# Side-chain swaps in a minibinder for a clostridial stress response protein

The target is an Asp23/Gls24 family envelope stress response protein from Clostridia.

Target sequence: MANVGISPESKGKIVYNESIVKGIVAIAVESVEGVKIKVDKKGKSTLKDSVKIVSDKNGIYVTVCVSILYGYNVPDVSYNIQHEIRQNVESMSKYKISKVDVFINDVLFDSALSDN

Starting binder sequence: NNSAEEQLARAARALKRLKDPEMRKKLRKQLMEDLGMTDKEVDDSIRESMEEIMLLAAYIAKAMQ

Nothing here was measured in a lab: all structures and effects on binding are computational predictions.

The first step swaps L31I in the binder's second helix, and the modelled interaction gets weaker. Leucine rests against target S19, while isoleucine touches both S19 and I20. The added contact does not explain the loss, though isoleucine branches closer to the backbone and may sit less comfortably in this helix. Leucine stays.

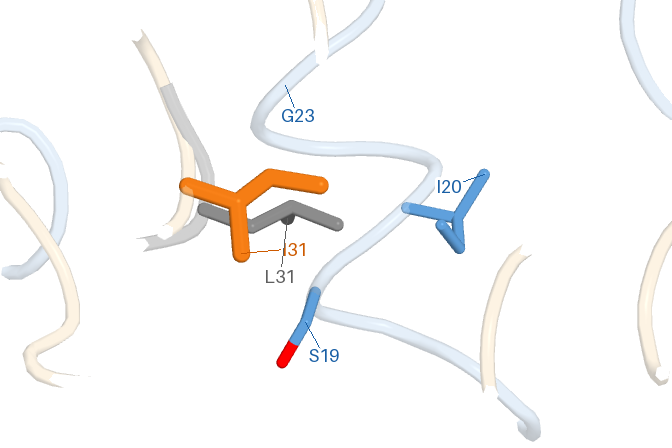
L31I beside target S19, I20 and G23, with the old side chain in gray, the new one in orange and target residues in blue. Here and below, any dashes link polar atoms that lie close in one sampled model; a bond that most other predictions lack is treated as absent in the text.

Next comes A14V+E52Q, which makes the modelled interaction much weaker. In the starting binder, A14 in the first helix lies against target M92 and forms a backbone hydrogen bond with target S91, while E52 in the third helix makes a salt bridge to target K94. The variant cannot be placed reliably on the target. Valine may crowd a close approach, and glutamine gives up the charge, but their effects cannot be separated. Both are dropped.

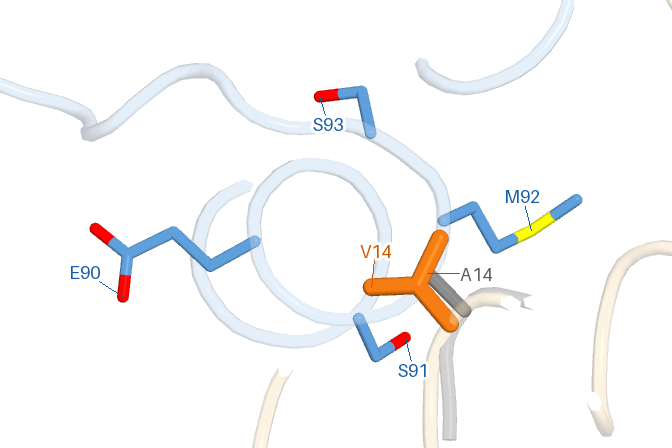
A14V with target E90, S91, M92 and S93.

With L18H, in the first helix, the modelled interaction is about unchanged. Leucine only grazes target M92, and histidine has no consistent partner. The binder adopts a different pose, so this says little about how histidine would suit the original one. The starting sequence remains the best design so far.

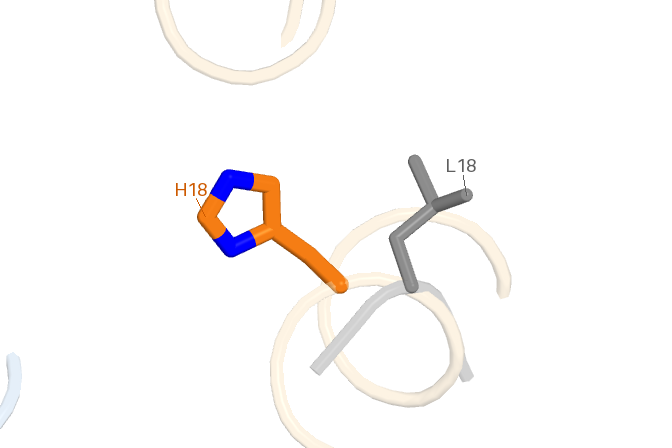
L18H with the old binder overlaid on the new pose and no target residue near enough to draw.

The modelled interaction weakens with E41D+E52S, both in the third helix. Binder E41 only brushes target Y16, and the shorter aspartate loses that touch. Serine at 52 still meets target K94 but cannot form the salt bridge. The lost charge pair is a plausible cause, although it is not tested alone, and neither swap is kept.

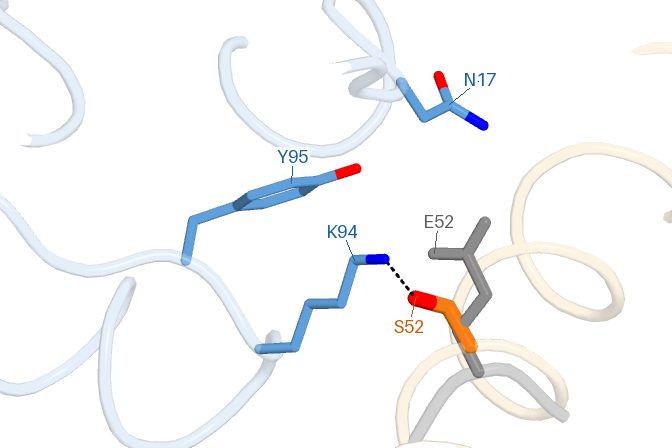
E52S with target N17, K94 and Y95.

S45A, also in the third helix, makes the modelled interaction stronger. Serine and alanine both sit against target Y16 and I20. A methyl group probably suits these largely nonpolar neighbours better than a hydroxyl does, and alanine also favors a helix. Elsewhere, binder I53 gains a contact with target K94, and binder M23 loses one with target I27. S45A is carried forward in the best design so far.

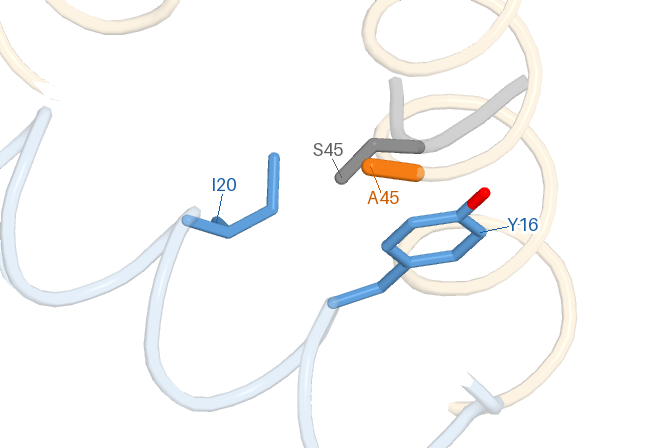
S45A beside target Y16 and I20.

Adding A14V+L56F to that design leaves the modelled interaction much weaker. Valine at 14 touches target S93 as well as M92, while phenylalanine at 56, in the third helix, loses leucine's faint contact with target K94. Binder R17 loses its hydrogen bond to target N88, binder M37 and A45 leave target Y16, and binder D34 comes close to the like-charged target E30. Both variants containing A14V fare badly, which suggests that space is tight there, but neither isolates it. The pair is discarded.

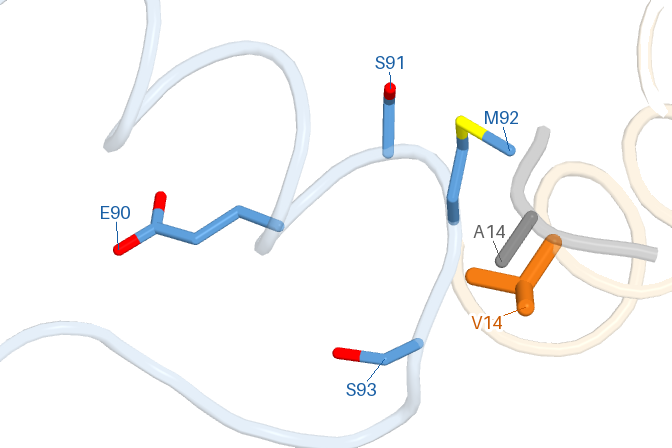
A14V and the target stretch from E90 to S93.

Back in the second helix, L31K makes the modelled interaction much weaker. In the best design so far, this leucine lies against target S19 and I20. Lysine finds no lasting contact, and the binder takes a different pose. A charge is probably hard to accommodate beside target I20, and the earlier isoleucine result suggests that shape matters too. Leucine again stays.

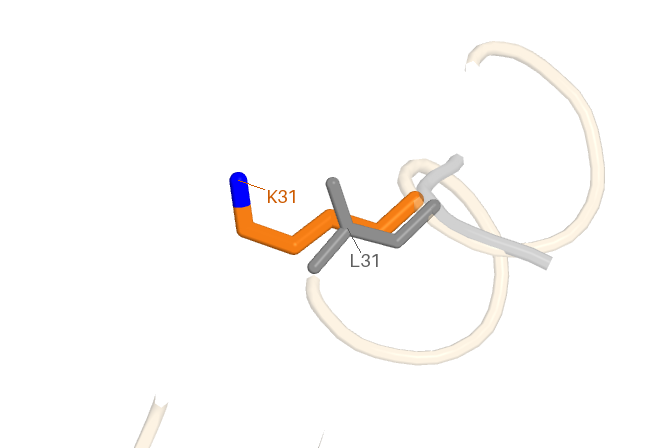
L31K with the old binder superimposed on the new pose and no target residue within drawing range.

The modelled interaction gets stronger with Q30H, one position earlier in that helix. Glutamine touches target A26 and hydrogen-bonds to target E30. Histidine does both and also reaches target I27, so its ring may offer more packing surface while preserving the polar link. Binder M23 regains target I27, and binder D34 now meets target S45. The best design so far carries S45A+Q30H.

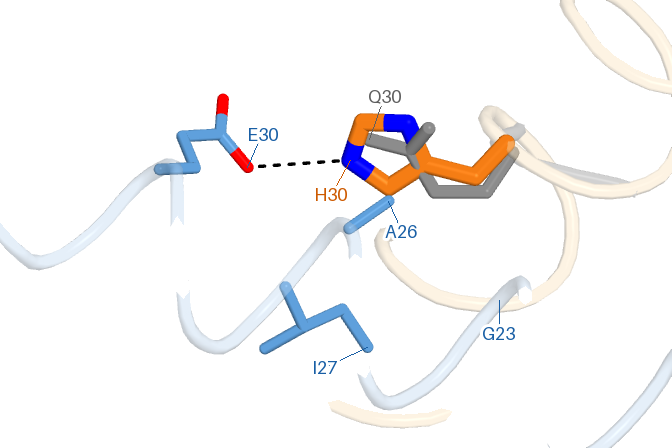
Q30H with target G23, A26, I27 and E30.

The next step is R17F, in the first helix, and the modelled interaction becomes much weaker. Arginine hydrogen-bonds to target N88 and S91 and lies along S91 and M92. The phenylalanine ring cannot make those bonds, and it settles against target I24 as the pose shifts. Binder L27 picks up target I20, but binder R10 loses hydrogen bonds to the backbone of target E90 and Y95, and binder R13 leaves target S91. Arginine seems to help hold this helix in position, and it is retained.

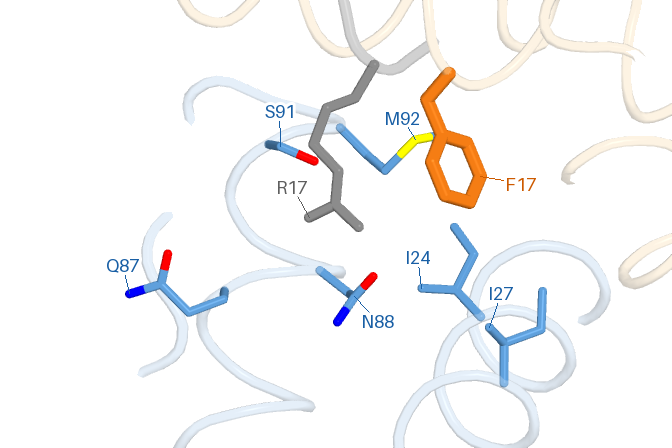
R17F among target I24, I27, Q87, N88, S91 and M92.

L27F, in the second helix, greatly weakens the modelled interaction. Leucine fits against target G23 and I27, where glycine's lack of a side chain allows a close approach. Phenylalanine touches these plus target I20 and I24, while binder R13 loses target S91. The ring may be too bulky for the surfaces to seat properly, despite having more neighbours. The swap is dropped.

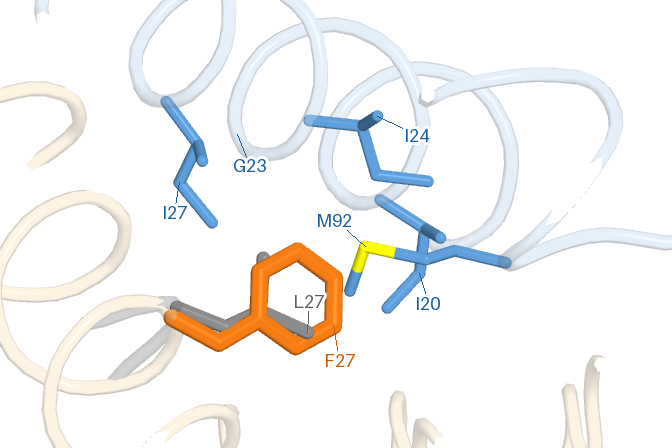
L27F with target I20, G23, I24, I27 and M92.

With N2E+V42A, the modelled interaction grows stronger. Asparagine 2, in the binder's opening loop, has no regular partner, whereas glutamate reaches target K96 and forms a salt bridge. Position 42, in the third helix, makes no consistent target contact as either valine or alanine. Binder M37 loses target S19, and binder E41 loses target Y16. The new charge pair is an appealing explanation, but an indirect effect of V42A cannot be excluded. Both swaps join S45A+Q30H in the best design so far.

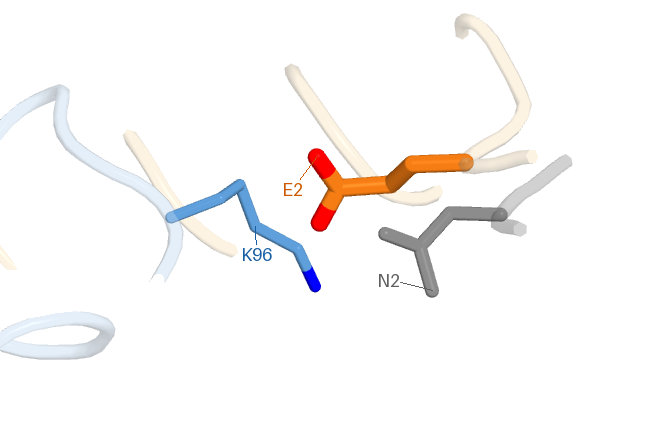
N2E beside target K96.

D44N+E48Q leaves the modelled interaction essentially the same. Both swaps turn acids in the third helix into neutral amides. Position 44 rests on target Y16 either way, and glutamine at 48 meets that ring more fully than glutamate does. These charges appear to matter little, and the pair is not adopted.

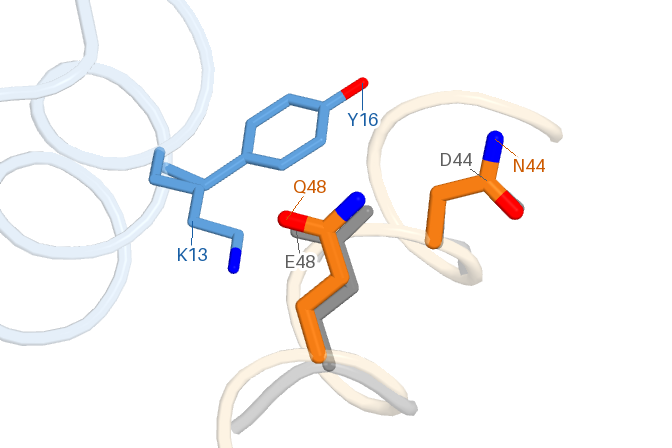
D44N+E48Q with target K13 and Y16.

The modelled interaction holds about steady with R13K, in the first helix. Arginine and lysine both lean on target S91, a contact that either long, positive side chain can apparently supply. The best design so far keeps its arginine.

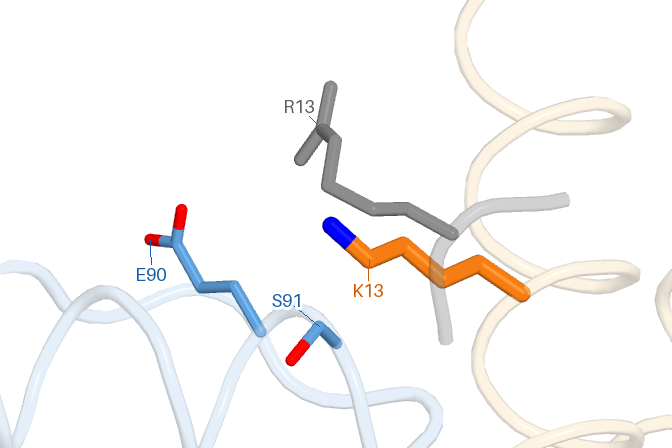
R13K beside target E90 and S91.

After M23F, in the second helix, the modelled interaction is much weaker. Methionine spans target I27 and M92, but phenylalanine reaches only I27. Binder R10 also loses its hydrogen bond to the backbone of target Y95 and its packing with target K96, and binder R17 no longer lies snugly against target S91. A rigid ring may fit poorly where flexible methionine can bend, disturbing the neighbouring helix. Methionine stays.

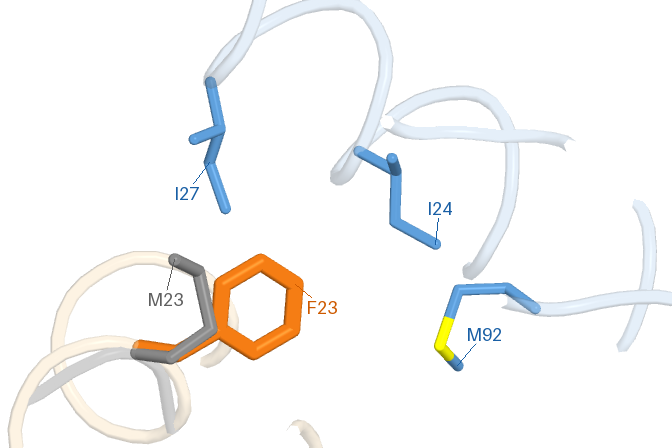
M23F with target I24, I27 and M92.

L27S makes the modelled interaction far weaker. Leucine covers target G23 and I27, but the serine variant has no dependable pose from which to read new contacts. Together with L27F, this suggests that the position needs a nonpolar side chain of moderate size. Leucine is kept.

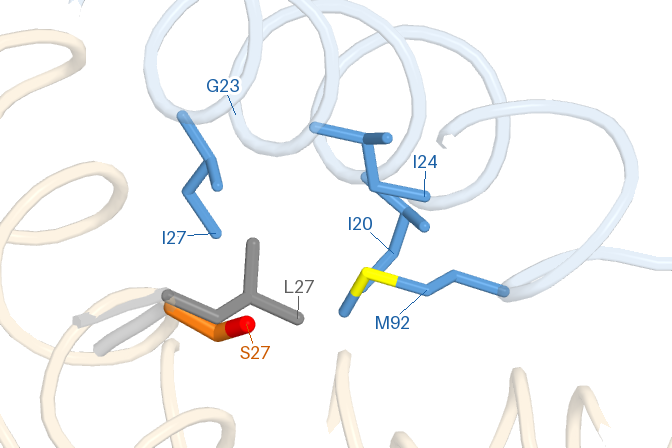
The L27S variant overlaid on the earlier design's pose, with target I20, G23, I24, I27 and M92.

R10M+R17K, both in the first helix, weakens the modelled interaction. Binder R10 hydrogen-bonds to the backbone of target E90, S93, K94 and Y95, despite sitting near the positive target K96. Methionine makes none of those bonds and merely skims target E90. Lysine at 17 keeps the contacts with target S91 and M92 but loses the bond to N88. Binder M37 and D44 also leave target Y16, and binder I53 leaves target K94. Arginine's ability to donate several hydrogen bonds may matter at either position, and neither swap is kept.

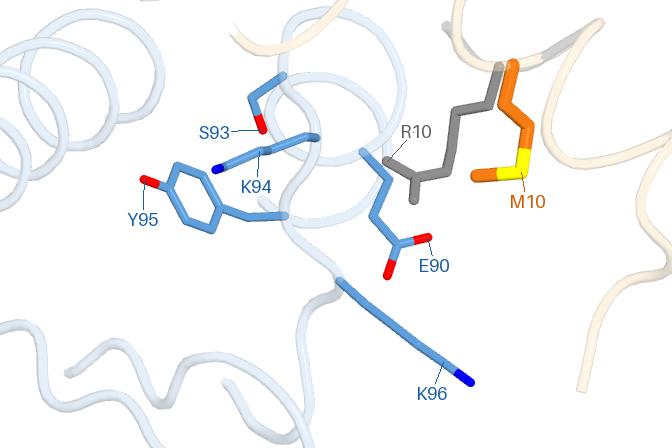
R10M with target E90, S93, K94, Y95 and K96.

The best design overall is N2E+Q30H+V42A+S45A. Its modelled interaction is much stronger than that of the starting binder, and its interface is predicted with confidence.

Final binder sequence: NESAEEQLARAARALKRLKDPEMRKKLRKHLMEDLGMTDKEADDAIRESMEEIMLLAAYIAKAMQ

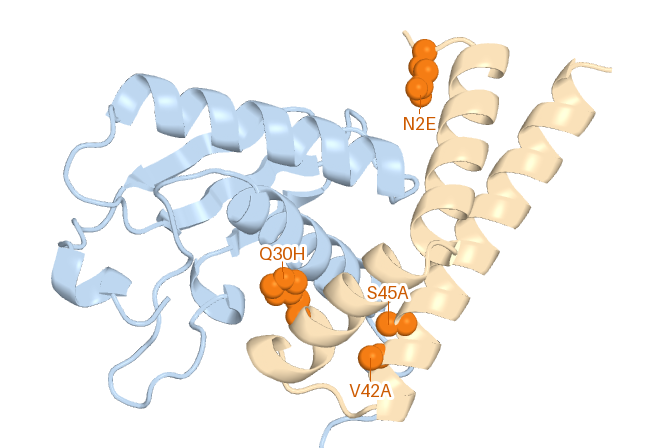
The final complex, with the target in pale blue, the binder in pale orange and the side chains of N2E, Q30H, V42A and S45A as orange spheres.

Along the target helix running from Y16 to E30, the predictions favor closely fitted nonpolar side chains. That means leucine at binder position 27 against target G23 and I27, leucine at 31 against target S19 and I20, alanine at 45 against target Y16 and I20, and flexible methionine at 23 between target I27 and M92. Histidine at binder position 30 combines packing with a hydrogen bond to target E30.

Around target N88 to K96, the predictions favor hydrogen bonds and complementary charges. Binder R17 engages target N88 and S91, and binder R10 reaches the target backbone. Glutamates at binder positions 52 and 2 pair with target K94 and K96, and a small alanine at 14 sits against target M92. Support for positions 2, 10, 14 and 52 is less direct because it comes from paired swaps.

The changes to avoid, on these predictions, are phenylalanine at binder positions 17, 23 or 27, serine at 27, lysine or isoleucine at 31, and probably valine at 14. Touching more of this target does not by itself strengthen the modelled interaction, which seems to depend on each side chain's shape and polarity suiting its neighbours.